Designing a minibinder against a bacterial DUF3800 domain-containing protein

The target is a DUF3800 domain-containing protein from bacteria.

Target sequence: MAYIFMDESGCLGFNFSKPKTSKHFIISFLFCTNKRPIEKVVKKIFQSFPQKERKSCSGVLHCNKESPKTRIKLFNSLKELEITVMFIRLNKNKVYTNLHNEKPVLYNYVTNILLDRIFSKKLIPTNEKIFLIASRRETNYFLNENFKNYIKSKNHADIEVIIKTPAQEKALQAADFISWAAFRKYERNDESYYTLIKKLIIEDCPLFG

Starting binder: GLDERVEATLARLEKERDIAAEQKDMDKLVEVQRVATRIVYGLPLKQSTQKKLFDFISEIMAILVELSEQ

Backbone model:
Amino acid sequence: MAYIFMDESGCLGFNFSKPKTSKHFIISFLFCTNKRPIEKVVKKIFQSFPQKERKSCSGVLHCNKESPKTRIKLFNSLKELEITVMFIRLNKNKVYTNLHNEKPVLYNYVTNILLDRIFSKKLIPTNEKIFLIASRRETNYFLNENFKNYIKSKNHADIEVIIKTPAQEKALQAADFISWAAFRKYERNDESYYTLIKKLIIEDCPLFG
Amino acid sequence: GLDERVEATLARLEKERDIAAEQKDMDKLVEVQRVATRIVYGLPLKQSTQKKLFDFISEIMAILVELSEQ
Repeated sequence: MAYIFMDESGCLGFNFSKPKTSKHFIISFLFCTNKRPIEKVVKKIFQSFPQKERKSCSGVLHCNKESPKTRIKLFNSLKELEITVMFIRLNKNKVYTNLHNEKPVLYNYVTNILLDRIFSKKLIPTNEKIFLIASRRETNYFLNENFKNYIKSKNHADIEVIIKTPAQEKALQAADFISWAAFRKYERNDESYYTLIKKLIIEDCPLFG
Repeated sequence: GLDERVEATLARLEKERDIAAEQKDMDKLVEVQRVATRIVYGLPLKQSTQKKLFDFISEIMAILVELSEQ
């Protein structure tokens, strides 16, 4: 069986006058056939915190809240694992204006392209069960039952689409770090973390240029 | 039934897509796509009908991306 851990960074808002509106929307896939090494890395990082700090938090790593030292340690641990990373980026300032109100279409198109590339690269045999585990986000509304059924039908594959929180699935905490690294590179012009995991990245696909 | 009516609507939308694509009419392409989007998210359709609608939406998206790069 195989696992795809999906997370997002940036937003699908198009009011660029707002300070929180990102220039990019990025969907990240973390692919593996064995999730236990990822879970062990996340667990080990969390267990390295002082006991007082562990008791005061939810048991969840959030990349944007962690120190640079913690980030570097986690990325360095991940780069040694048998995992693959894929990104797709929506360059929002180049999206045709009339599409700005079609968020389900944009989200589903980006998701489909990543899935199509996984199958075209033959990373997953068609007879193997696949768990697509998406981190819970407001945009997950677009992953409704109709779209989940479409993904299964289109790919002729045994795919189960599951929405979980990072608290429910440790590997989504790693996906959060990976997604954040891409966001830093493209949104903040800081590739220092992206560079640490670059050898894991087999796709970094721009849309709309 | 419902699915048959939706598939008839999709056949019309496919003709409108072909005309709009030939004319490079991006506004019309988005309008056609929006109708299909509201149908597939708003109605209790069979999976085969859902697939046709999502394929159609994705095909229009690919056309819009290509036209945006010209």

Every verdict on binding here comes from a prediction, and the structures too are computed rather than measured.

1. The predicted consequence of D55->G for complex formation is a loss. In the starting design, our first incumbent, this aspartate on binder helix 3 lies against target Y150 and hydrogen bonds to it. With glycine, the binder cannot be placed reliably on the target. Losing that contact and destabilizing the helix are both plausible causes.

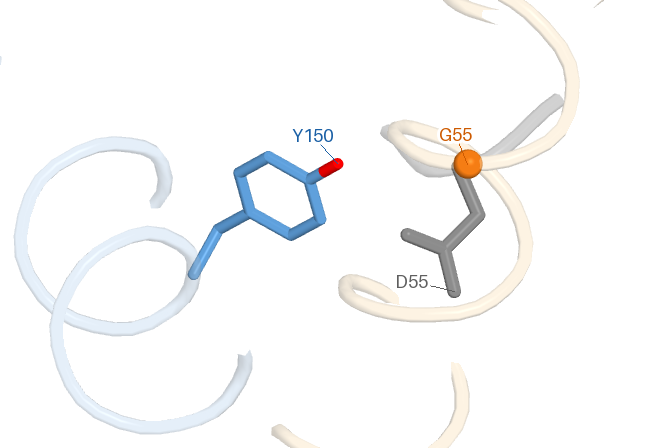
D55->G beside target Y150, with the old side chain in gray, the new one in orange and target residues in blue. In every panel, a dashed line is a polar contact in that particular model; the text follows the consensus of the predictions, so the two can differ.

2. The sequence containing D27->G is predicted to bind about as tightly as the incumbent, and is not kept. The aspartate, on binder helix 2, hydrogen bonds to target Y96 and N98. Glycine gives up N98 but reaches Y96 through its backbone, which may be why the side chain is little missed.

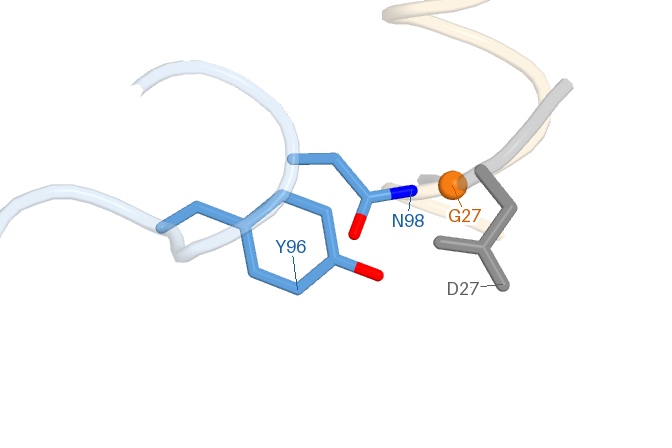
D27->G with target Y96 and N98.

3. According to the prediction, the M61->Y variant binds worse than the incumbent. The helix 3 methionine sits among target L99, L106, Y109 and F208, whereas the tyrosine variant has no well-defined binding mode. This hydrophobic patch probably accommodates a flexible side chain more easily than a rigid ring with a polar tip.

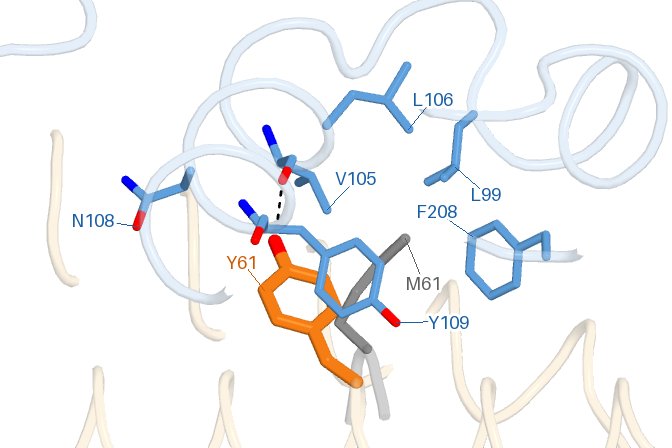
M61->Y among target L99, V105, L106, N108, Y109 and F208.

4. Upon F54->I, the complex is expected to form less readily. The phenylalanine on helix 3 rests against target N146, F147 and Y150, and with isoleucine the docking becomes uncertain. Hydrophobicity alone seems insufficient here: a shorter, branched side chain cannot offer the same broad face to aromatic neighbors.

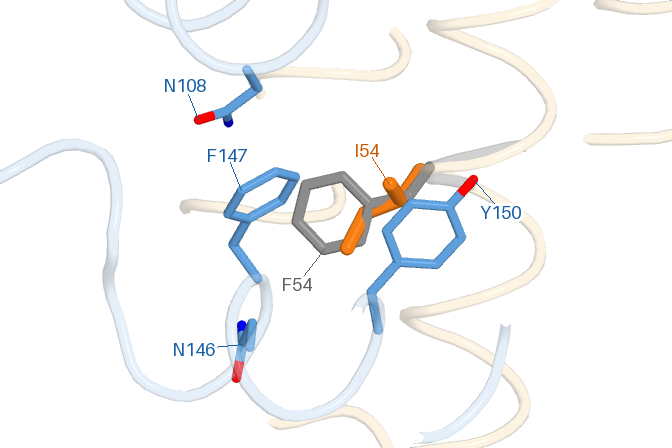
F54->I laid onto the earlier design's pose, with target N108, N146, F147 and Y150.

5. For L43->N, the computed effect on complex formation is negligible, so the leucine stays. This binder loop residue only grazes target N146, while the asparagine variant makes a backbone hydrogen bond to it. Binder Y41 also gains a contact with target F142, and binder K51 loses one with target S153. These changes may simply cancel.

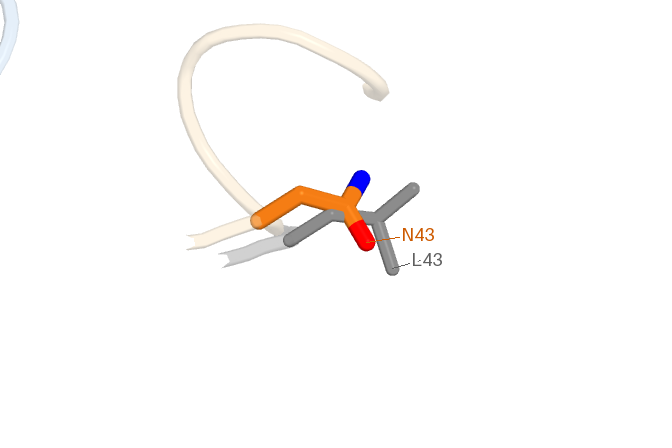
L43->N, with no target residue near enough to be drawn.

6. With T37->F, the binder is predicted to hold the target more loosely. The threonine on helix 2 sits against target V105, and the phenylalanine variant finds no convincing placement. The likely reason is that the helix approaches too closely here to leave room for a ring.

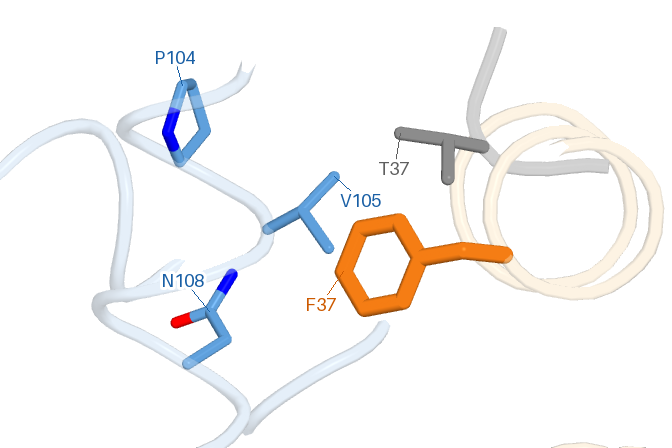
T37->F with target P104, V105 and N108.

7. The prediction has the A62->F variant binding worse than the incumbent. The alanine on helix 3 just brushes target Y109, and once it is enlarged the binder's position is no longer clear. Crowding is again a reasonable guess, since a light contact need not mean there is space to fill.

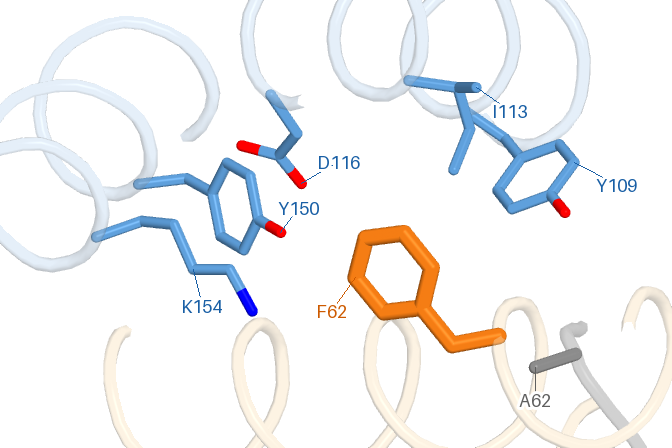
A62->F with target Y109, I113, D116, Y150 and K154.

8. Upon M26->I, the modelled complex forms far more readily, and this variant becomes the incumbent. Both side chains lean on target Y96 from helix 2, but the surroundings shift. Binder L64 now contacts Y96 and makes a backbone hydrogen bond to it, and binder R38 forms a salt bridge with target E102. Binder D27 and V30 let go of Y96, and binder M61 of target L99. The more compact isoleucine may let Y96 settle better against helix 3.

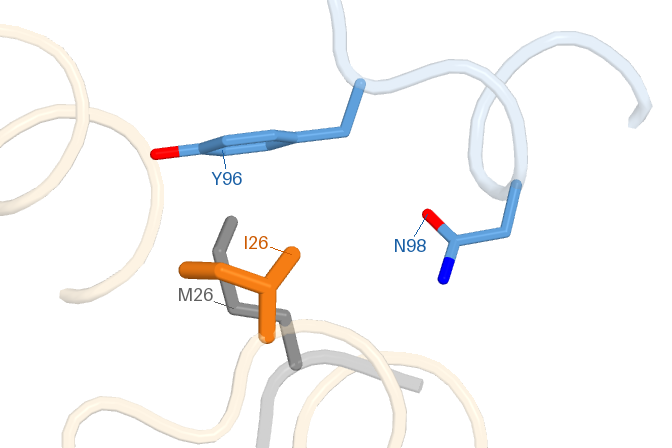
M26->I with target Y96 and N98.

9. Y41->N brings a predicted gain in complex formation and is carried forward with I26. In the incumbent, this helix 2 tyrosine hydrogen bonds to target N108 and lies against N144; the asparagine only skims N144. Binder M61 recovers target L99, while the bridge from binder R38 to target E102 goes. The local contacts do not explain the gain, though removing a bulky ring might let the helices seat better.

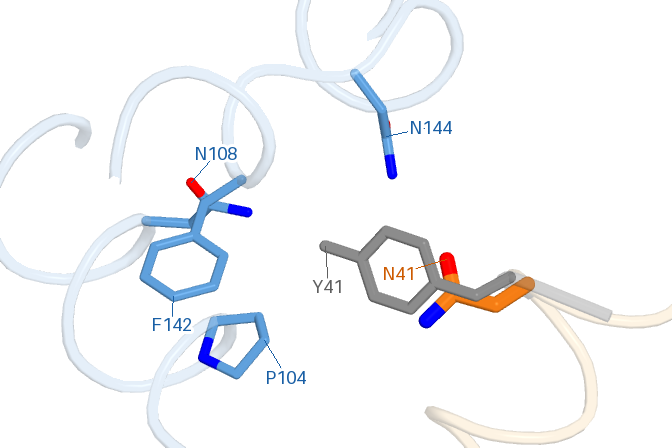
Y41->N with target P104, N108, F142 and N144.

10. The sequence containing R34->L is computed to bind far more loosely. From helix 2, the arginine forms a salt bridge with target E102 and a hydrogen bond to the backbone of target N98. Leucine still touches E102 but can make neither polar interaction, which probably accounts for much of the loss. Binder M61 and L64 also come away from target L99, and binder K51 from target K154.

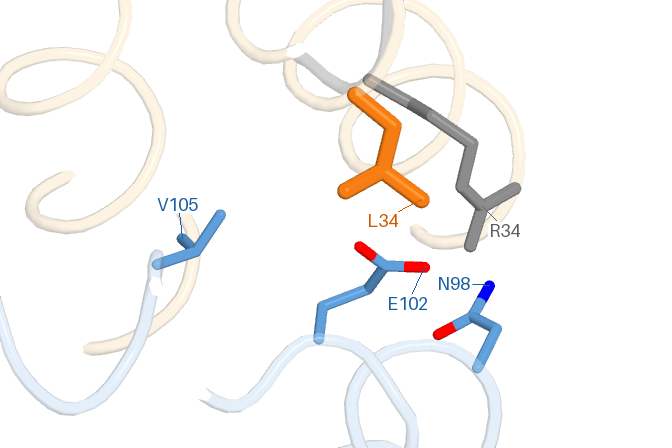
R34->L with target N98, E102 and V105.

11. According to the prediction, the Q50->H variant binds far worse than the incumbent. The glutamine on helix 3 lies against target N146 and hydrogen bonds to it. Histidine keeps the contact but loses the bond, suggesting that its ring cannot reproduce the reach and geometry of the amide.

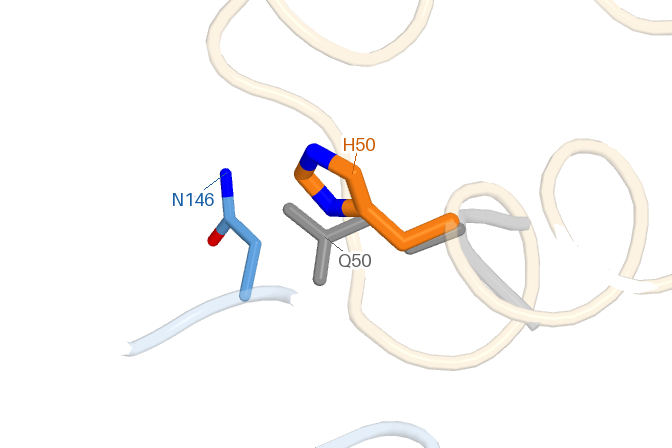
Q50->H beside target N146.

12. Upon Q50->G, the complex is expected to form far less readily. Glycine makes no lasting contact with the target, so the glutamine's bond to target N146 is again missing. Binder V40 and the L43 backbone pick up N146, and binder N41 bonds to target N144, but binder R34, Q47 and K51 lose their links to target N98, N149 and S153, respectively. Both substitutions point to the value of a side-chain hydrogen bond to N146.

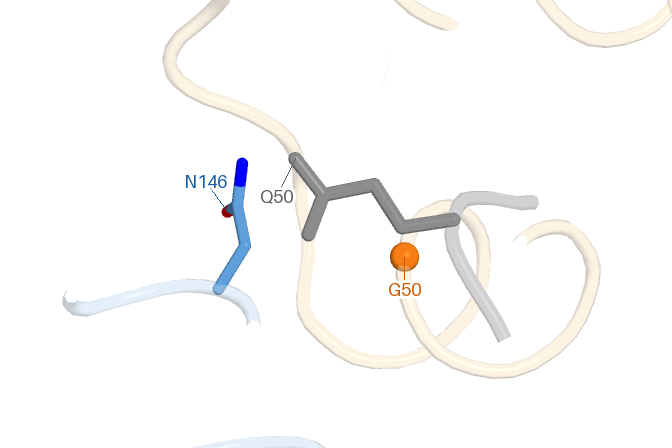
Q50->G beside target N146.

13. The modelled consequence of L67->Q is a loss in complex formation. Either residue, near the end of helix 3, makes only glancing contact with target Y96. Farther away, binder K51 loses its contact with target S153, but that also happens in trial 5 without a penalty. The contacts leave this result unexplained.

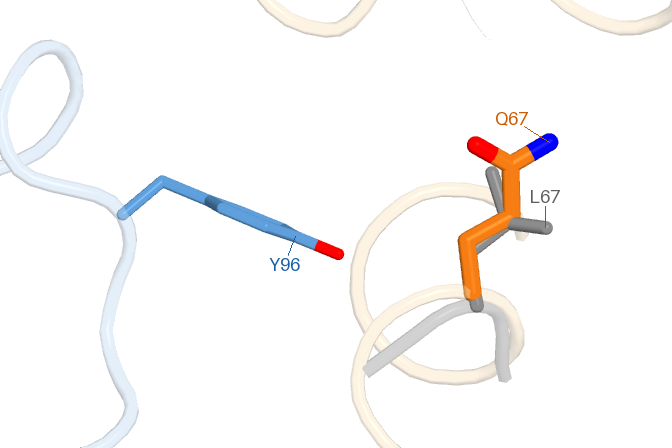
L67->Q near target Y96.

14. The sequence containing S58->D is predicted to bind far more tightly and becomes the incumbent. The serine on helix 3 scarcely reaches target Y109, N112 and Y150. Aspartate fits against both tyrosines, hydrogen bonds to Y150 and forms a salt bridge with target K154, so the gain plausibly comes from giving a carboxylate both a donor and a countercharge. Binder N41 takes over the hydrogen bond to target N146 from binder Q50. Binder F54 replaces Q47 against target N149, and binder K51 trades its contact with target Y150 for a hydrogen bond to the backbone of target S153.

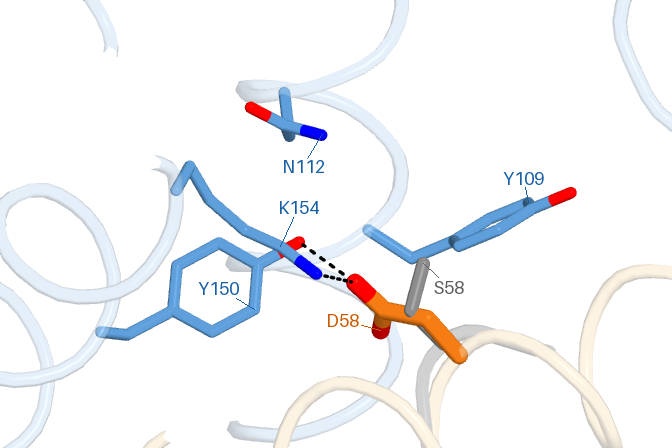
S58->D with target Y109, N112, Y150 and K154.

15. In the prediction, the D27->E variant binds much as the incumbent does, and the aspartate is retained. Its hydrogen bond to target N98 gives way to a marginal contact with the longer glutamate. As with glycine at this position, the bond appears dispensable.

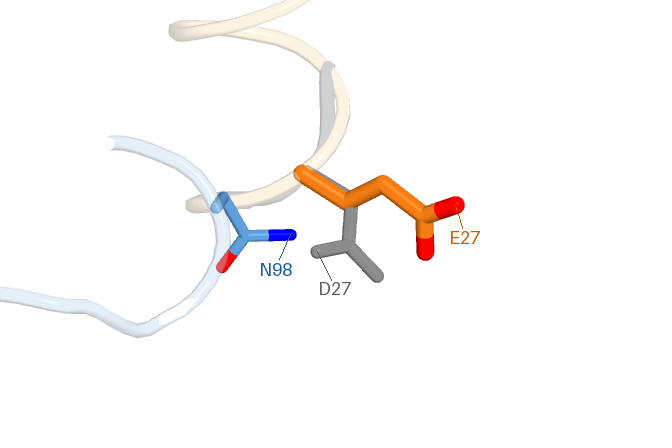
D27->E beside target N98.

16. Upon E69->Q, the modelled complex forms about as readily, and the incumbent stands. The glutamate at the end of helix 3 only brushes target G209, and glutamine has no consistent partner. The charge probably matters little this far out on the rim.

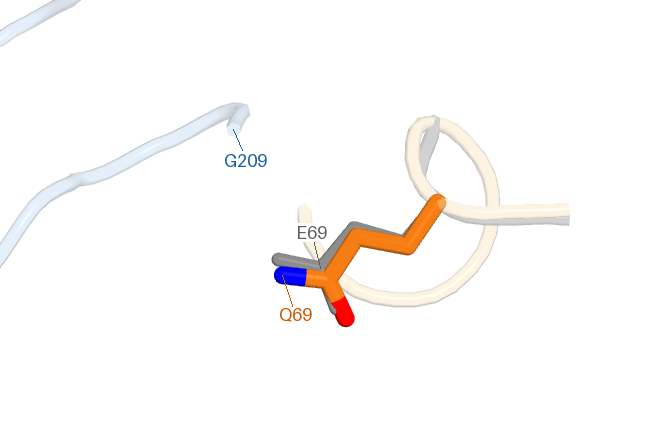
E69->Q near target G209.

17. L67->A makes essentially no difference to predicted complex formation and is not adopted. Alanine, like leucine, sits at the fringe of target Y96. The leucine's bulk therefore seems unnecessary, and the penalty in trial 13 may reflect something particular to glutamine, perhaps its polarity.

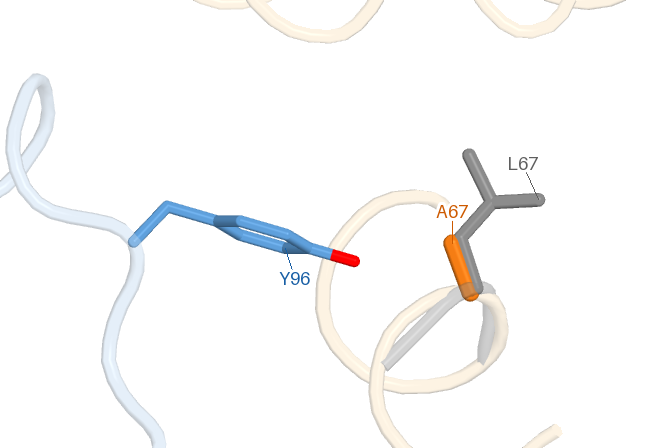
L67->A near target Y96.

The best design carries the mutations M26->I, Y41->N and S58->D. It is predicted to bind far better than the starting binder, with a confidently modelled interface.

Final binder: GLDERVEATLARLEKERDIAAEQKDIDKLVEVQRVATRIVNGLPLKQSTQKKLFDFIDEIMAILVELSEQ

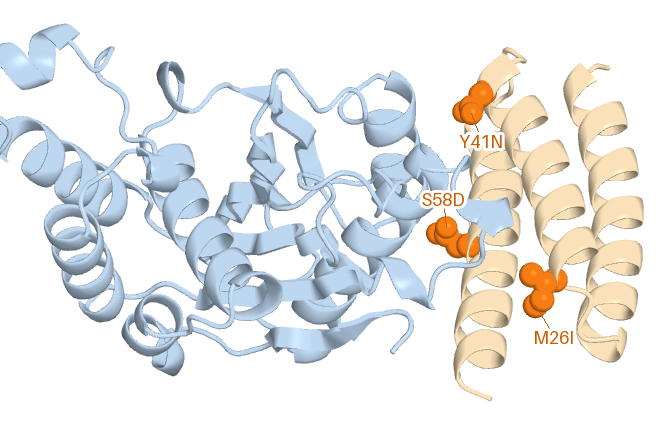
The whole final complex, with the target in pale blue, the binder in pale orange and the side chains that differ from the start as orange spheres.

Against this target, the predictions favor a closely fitted hydrophobic center flanked by well-matched polar groups, presented by binder helices 2 and 3. In the center, they prefer a flexible methionine at binder position 61 against target L99, V105, L106, Y109 and F208, and an aromatic ring at binder position 54 against target Y150. Beside target Y96, isoleucine does much better than methionine at binder position 26.

On the flanks, they favor complementary charges: binder R34 for target E102, and binder D58 and D55 for target K154, with D58 also bonding to target Y150. Target N146 appears to want a side-chain amide as its partner, supplied first by binder Q50 and in the final design by binder N41.

The predictions argue against aromatic rings at binder positions 37, 61 and 62, glycine at 50 or 55, histidine at 50, leucine at 34, isoleucine at 54 and glutamine at 67. Binder positions 27, 43 and 69 tolerate the mutations tried, as 67 tolerates alanine, but none of those changes improves predicted binding.